Engineer: The target is ferritin from Burkholderiales: MSQEHGTQQHGTHQHGTQQHVIEPRESLNAQVLDMHRALTALADKVGALDTLNQRVEACTDPELKLVLASQRDTTRRQLAMLLEWTRRRDPKLDKELREALFKAGPIAAQYHYDENI

The starting minibinder is: DNLDDFSPFDGLGPAERNRAQMQDFKRVFQRLVNVAGDFVDLIQAAEANGISTDDPDFQRQYQALKRERMRLMRRFHILFFMFFNS

The two are predicted to dock like this:
Amino acid sequence: MSQEHGTQQHGTHQHGTQQHVIEPRESLNAQVLDMHRALTALADKVGALDTLNQRVEACTDPELKLVLASQRDTTRRQLAMLLEWTRRRDPKLDKELREALFKAGPIAAQYHYDENI
Amino acid sequence: DNLDDFSPFDGLGPAERNRAQMQDFKRVFQRLVNVAGDFVDLIQAAEANGISTDDPDFQRQYQALKRERMRLMRRFHILFFMFFNS
């Protein structure tokens, strides 16, 4: 259930303000669980992508290498779809990404390494 | 801003840089999964103790988790475009 669709579909809602969560606890619980499912699936895809990259690099047979590279590319596409789903649920994230990803110049200028993650 | 900071990727060869970036990617995402678990824990604790979603402490914790998730998601998306640009 998307954040935009789920805010008005279930239970009692607080009127008029958008400064805090006003959904019923049951609807909020469902949204939180779906986000956890999505992020867990993303984590699995990151792990699979790392493994596939290593296999492609180590593979010596040209035909198998292409098959593994195809599998890696499919995994990357699946990861991108899950990322898009998460982006759609967070309007503040969407704004931040539009400001970061569509600027002129190298994408690396937007990357900031932080050892305290 | 940290434009003058030493990058941990500077001085690395291409293969070493790729591995370091993948480790950073995995680390950021492990933090995202942990934050997602913190959301679940917060909601389940509120449910178990009869705490309303209008409660000020609940709201403060929920909004703090939302800010942390947004920060990590932004970094993750940027790393995705840097590492896996397709």
């Amino acid at each position: 259930m998307s954040q935009e669709h789920g805010t008005q579909q279930h239970g009692t809602h607080q009127h008029g303000t958008q400064q805090h969560v006003i959904e019923p606890r049951e609807s909020l619980n469902a949204q939180v669980l779906d986000m956890h499912r999505a992020l867990t699936a993303l984590a699995d895809k990151v792990g699979a992508l790392d493994t596939l990259n290593q296999r492609v690099e180590a593979c010596t047979d040209p035909e198998l290498k292409l098959v593994l590279a195809s599998q890696r590319d499919t995994t990357r596409r699946q990861l991108a779809m899950l990322l898009e789903w998460t982006r759609r649920r967070d309007p503040k994230l969407d704004k931040e990404l539009r400001e970061a990803l569509f600027k002129a110049g190298p994408i690396a200028a937007q990357y900031h390494y932080d050892e305290n993650i | 801003d940290n434009l003058d900071d030493f990058s941990p990727f500077d001085g690395l060869g291409p293969a070493e840089r790729n591995r370091a970036q993948m480790q950073d990617f995995k680390r950021v995402f492990q933090r995202l999964v942990n934050v997602a678990g913190d959301f679940v824990d917060l909601i389940q604790a509120a449910e178990a103790n009869g705490i309303s979603t209008d409660d000020p402490d609940f709201q403060r914790q929920y909004q703090a988790l939302k800010r942390e998730r947004m920060r990590l998601m932004r970094r993750f998306h940027i790393l995705f475009f840097m590492f896996f640009n397709s």

Analyst: All structures and binding effects here come from computation, not from experiment.

Engineer: What does R67->E do in the binder's second helix?

Analyst: It gives a predicted gain, and this candidate becomes the parent. Neither arginine nor glutamate holds a lasting contact with the target here. The binder repositions, with its D24 and R75 losing contacts to target Y111, and its I78 to target Q110. Reversing the charge may favor the new placement, but the contacts don't explain the gain.

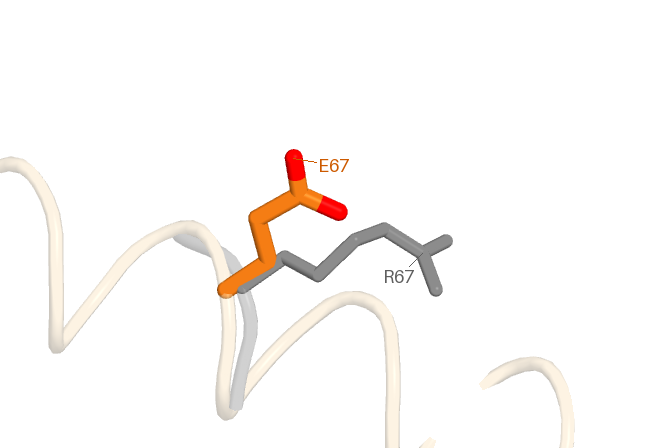
R67->E is shown with the old side chain in gray and the new in orange; target residues, blue in close-ups, are too distant to appear. Here and below, any dashes link polar atoms that lie close in one sampled model; only those that persist from model to model count as bonds in the text.

Engineer: And F25->A, in the first helix?

Analyst: Predicted affinity is much higher, so the mutation is carried forward. The phenylalanine lies against target V46, while alanine has no regular partner. The binder shifts, bringing its F76 against target L79 and its M70 against target D90. The bulky ring may have been preventing a better fit elsewhere.

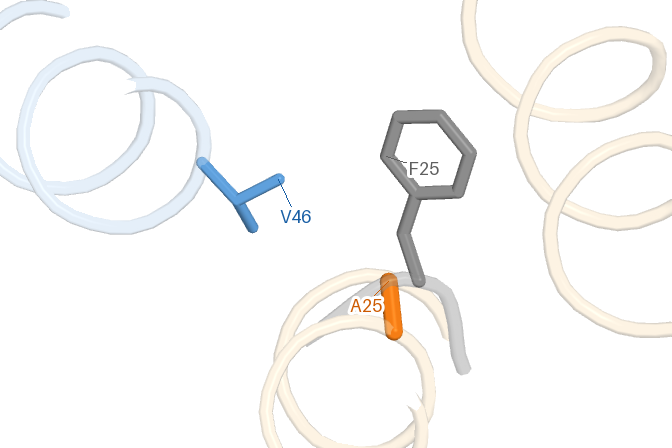
F25->A is shown beside target V46.

Engineer: What about F29->V, one turn along?

Analyst: The predicted effect is positive, making this the new parent. Valine keeps the ring's contacts with target L42, A43 and V46 but gives up L39. Binder L32 and V33 now meet that leucine, and binder F76 reaches target L42. A smaller hydrophobic residue seems to let its neighbors close in on this nonpolar patch.

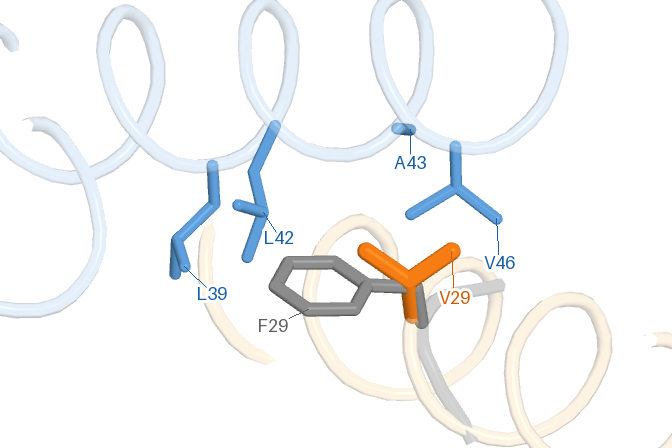
F29->V is shown with target L39, L42, A43 and V46.

Engineer: How does I43->V fare, farther down that helix?

Analyst: Predicted affinity is about the same, so the parent stays. Both side chains touch target L28, N29 and V32, suggesting that isoleucine's extra carbon is dispensable. Binder Q44 gains a hydrogen bond to target N29, while binder R69 leaves target M35.

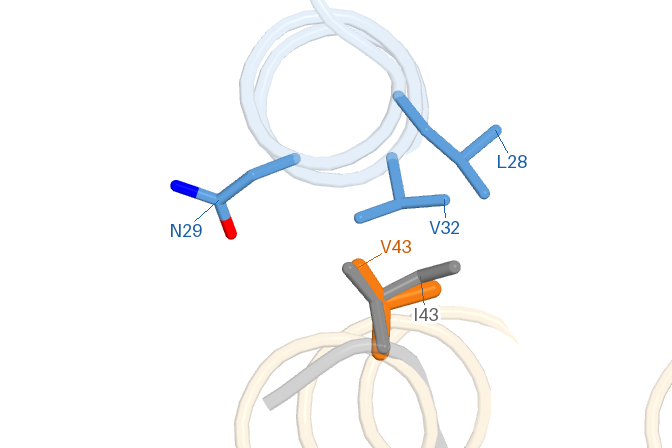
I43->V is shown with target L28, N29 and V32.

Engineer: And F39->I, also in the first helix?

Analyst: The predicted effect is neutral, and the mutation is not kept. Isoleucine rests against target V32 as phenylalanine does, so this contact apparently needs no aromatic ring. Binder E47 loses touch with target R25.

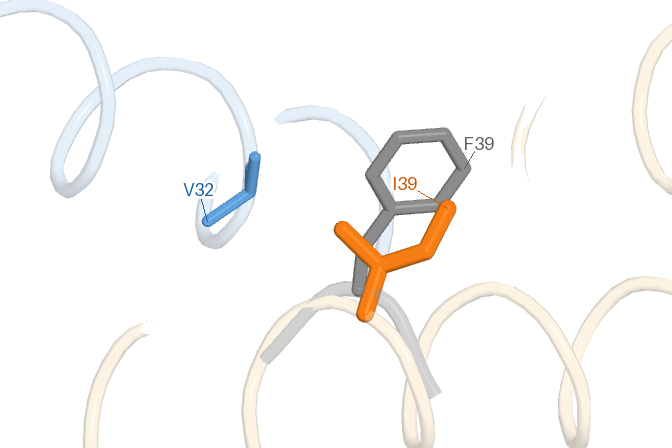
F39->I is shown beside target V32.

Engineer: What happens with L32->A, in the middle of that helix?

Analyst: By the model, this candidate is about as likely to bind as the parent, which stays. Leucine sits against target L39, and alanine only grazes it. The binder moves, and its M73 picks up target L39, which may compensate.

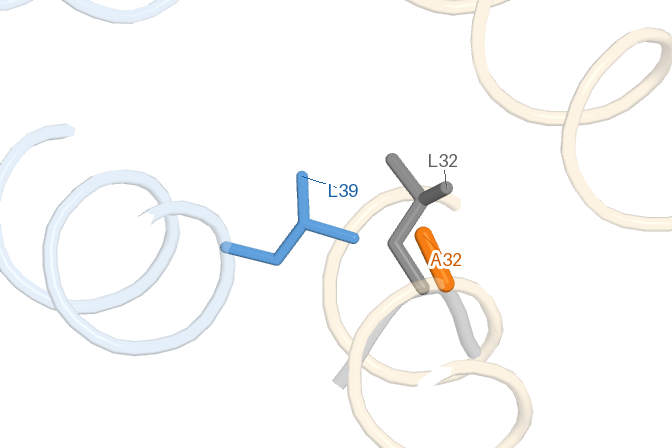
L32->A is shown beside target L39.

Engineer: What about I51->L, in the loop between the helices?

Analyst: There is no real predicted change, so isoleucine remains. Either residue hydrogen-bonds to target R25 through its backbone, which a side-chain swap can leave intact. Binder V33 slips off target L39 at no evident cost.

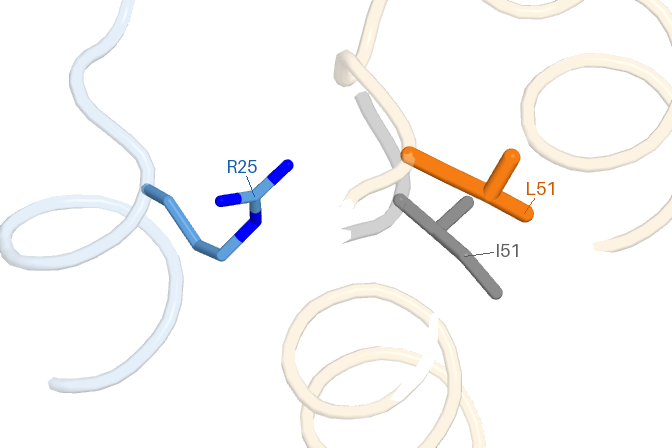
I51->L is shown beside target R25.

Engineer: And M82->S, near the end of the second helix?

Analyst: Predicted affinity holds level, and the parent is unchanged. Methionine lies against target L101 and A104, whereas the short, polar serine keeps neither contact. Contacts with target R25 and M35 also drop away. The methionine's patch appears to contribute little on balance.

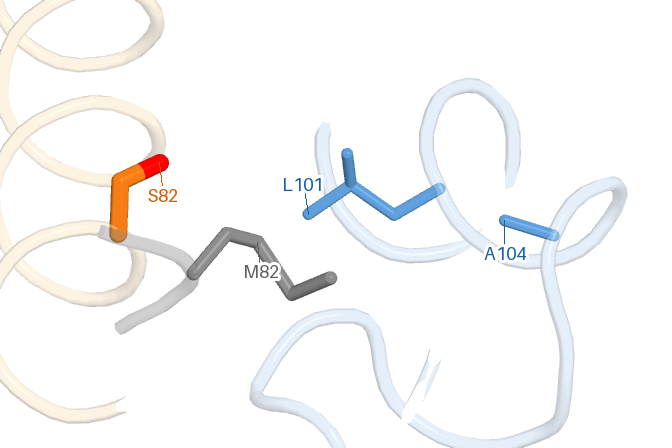
M82->S is shown with target L101 and A104.

Engineer: Back in the first helix, what does L32->F do?

Analyst: It brings a large predicted loss, so leucine stays. Phenylalanine still meets target L39, but the binder is displaced. Its V29, R69 and M70 lose target V46, M35 and L93, respectively, although other contacts form along the second helix. Since alanine is tolerated here, the likely problem is too much bulk.

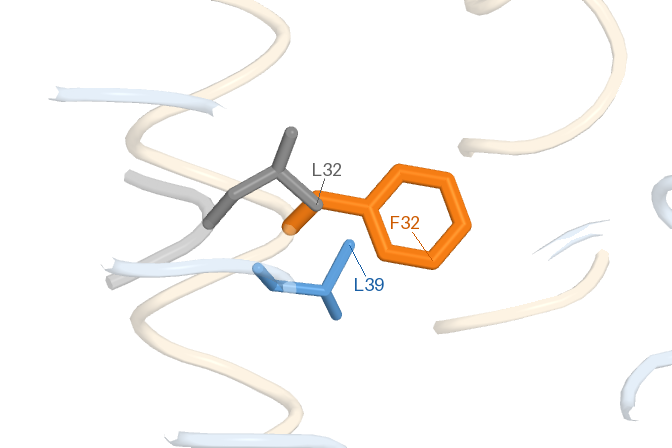
L32->F is shown beside target L39.

Engineer: How about F80->Y, in the second helix?

Analyst: The model finds neither gain nor loss, and the parent stands. Phenylalanine contacts target R76, L79, A80 and L83, while tyrosine retains only the leucines. The salt bridge from binder R74 to target E96 also goes. The added hydroxyl seems tolerable but finds no hydrogen-bond partner on the target.

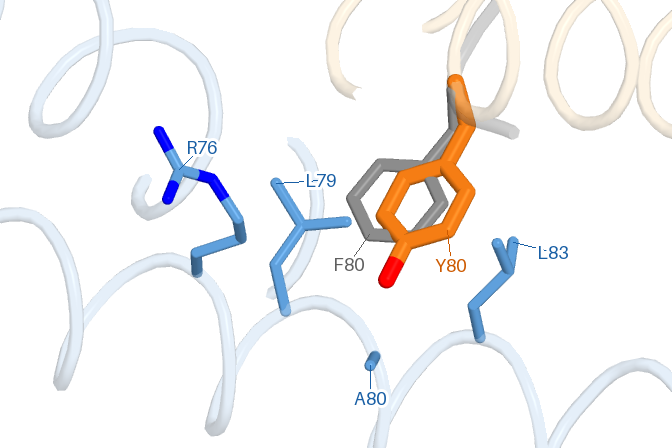
F80->Y is shown with target R76, L79, A80 and L83.

Engineer: And G37->S, in the first helix?

Analyst: Predicted affinity is essentially unchanged, so glycine is retained. Glycine only brushes target H36, and serine's hydroxyl offers a hydrogen bond that the model does form. That bond may merely repay the cost of taking both groups away from water. Binder V33 also loses target L39.

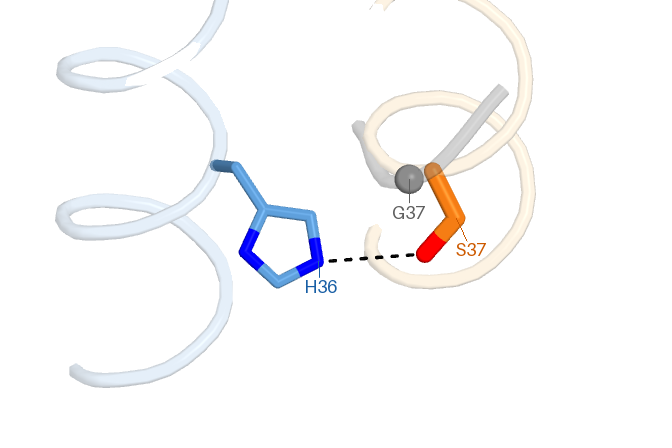
G37->S is shown beside target H36.

Engineer: What does H77->D do in the second helix?

Analyst: This candidate is far less likely to bind, by the model, and is set aside. Histidine nestles against target L83 and L97. With aspartate, the binder cannot be placed reliably, so its contacts are unknown. Burying a negative charge among leucines is a plausible cause.

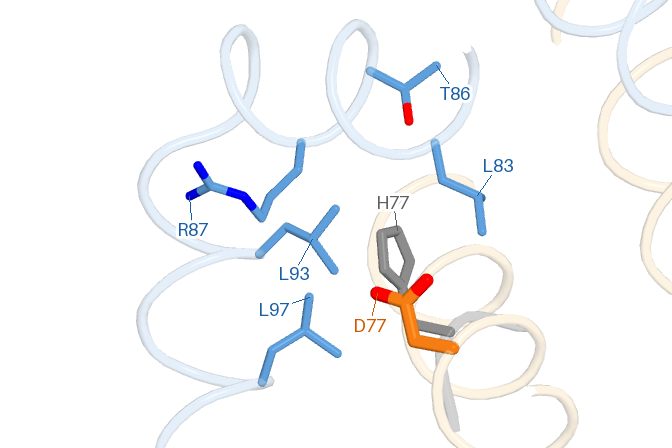
H77->D is overlaid on the parent's pose, with target L83, T86, R87, L93 and L97.

Engineer: What about F39->L, in the first helix?

Analyst: The predicted effect is negligible, and phenylalanine stays. Leucine makes only glancing contact with target V32, where the ring rests, and binder E47 and I51 lose target R25. Taken with the isoleucine result, this suggests that position 39 is permissive about hydrophobic shape.

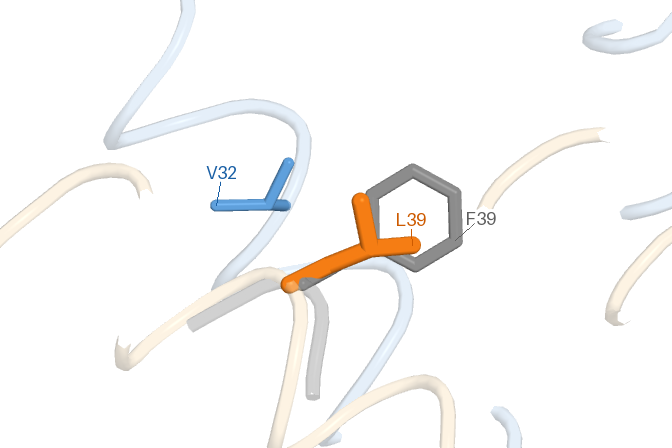
F39->L is shown beside target V32.

Engineer: And H77->M, in the second helix?

Analyst: Predicted affinity roughly matches the parent's, so the mutation is not adopted. Methionine keeps histidine's contacts with target L83 and L97 and adds L93. A flexible, uncharged side chain suits these leucines, which supports the idea that aspartate's charge is what they reject.

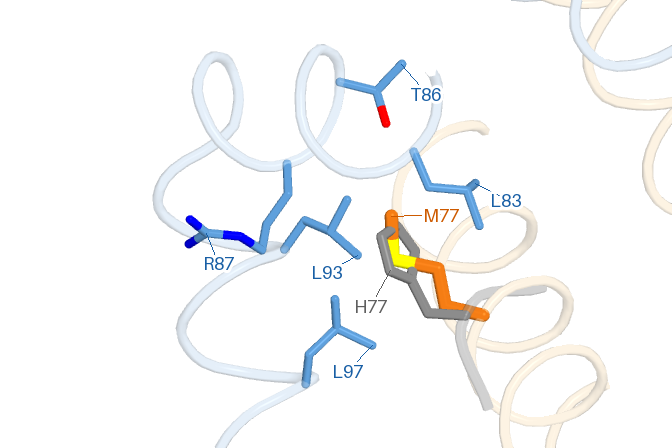
H77->M is shown with target L83, T86, R87, L93 and L97.

Engineer: How does M73->L fare, one turn earlier?

Analyst: It makes little predicted difference, and the parent is kept. Leucine preserves methionine's contact with target L93 and adds T86, while binder V33 and E47 lose target L39 and R25. Either hydrophobic side chain seems to serve.

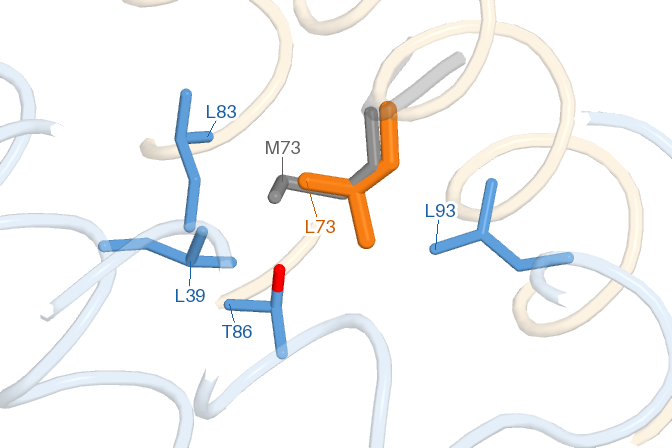
M73->L is shown with target L39, L83, T86 and L93.

Engineer: What happens with F76->A, in the same helix?

Analyst: The predicted effect is neutral, so phenylalanine remains. Its ring touches target L42, V46, L79 and L83, and alanine holds none of them. Binder M73 gains target L39, and binder H77 hydrogen-bonds to target T86 and the backbone of L83. These may compensate, but the contacts don't fully explain why losing the ring costs so little.

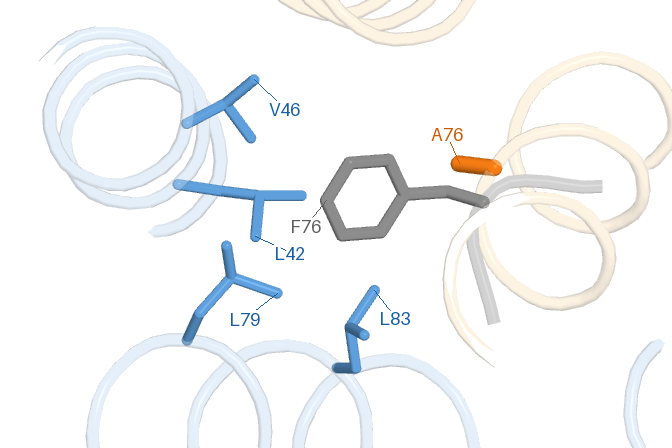
F76->A is shown with target L42, V46, L79 and L83.

Engineer: Which design is best overall?

Analyst: The one carrying R67->E, F25->A and F29->V, with much higher predicted affinity than the start and a confidently modelled interface: DNLDDFSPFDGLGPAERNRAQMQDAKRVVQRLVNVAGDFVDLIQAAEANGISTDDPDFQRQYQALKEERMRLMRRFHILFFMFFNS

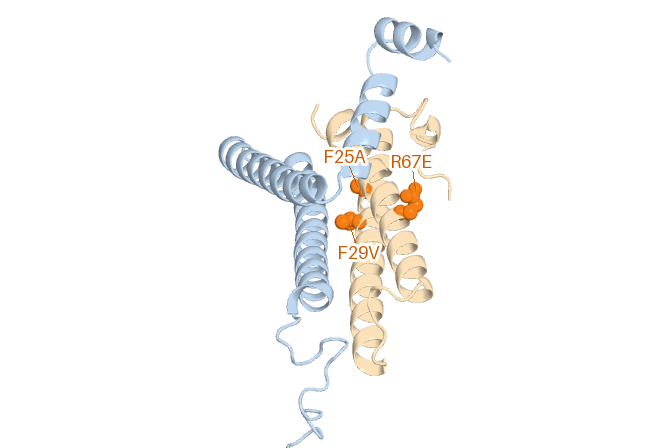
The whole complex is shown with the target in pale blue, the binder in pale orange, and binder A25, V29 and E67 as orange spheres.

Engineer: So what does this target want from a binder?

Analyst: The predictions favor two helices laying hydrophobic side chains along the target's helical surface. On the binder's first helix, V29 meets target L42, A43 and V46, while binder L32 and V33 cover target L39. Binder V40 and I43 gather around target V32. On the second helix, M70, M73, F76, H77 and F80 cover a surface that includes target L79, L83, L93 and L97, although the ring at 76 can be spared.

Charged residues pair up around this core: binder K26 with target D50, and binder R74 with target E96. In the final model, binder E67 also forms a salt bridge with target K92, though that bridge is absent when the mutation first appears.

The predictions prefer a small residue at binder position 25, a compact hydrophobic one at 29, glutamate over arginine at 67, and histidine or methionine at 77. They argue against phenylalanine at 25, 29 or 32, and against aspartate at 77. Conservative swaps at 39, 43, 51, 73 and 80, or an extra hydrogen bond from 37, leave predicted affinity about where it is.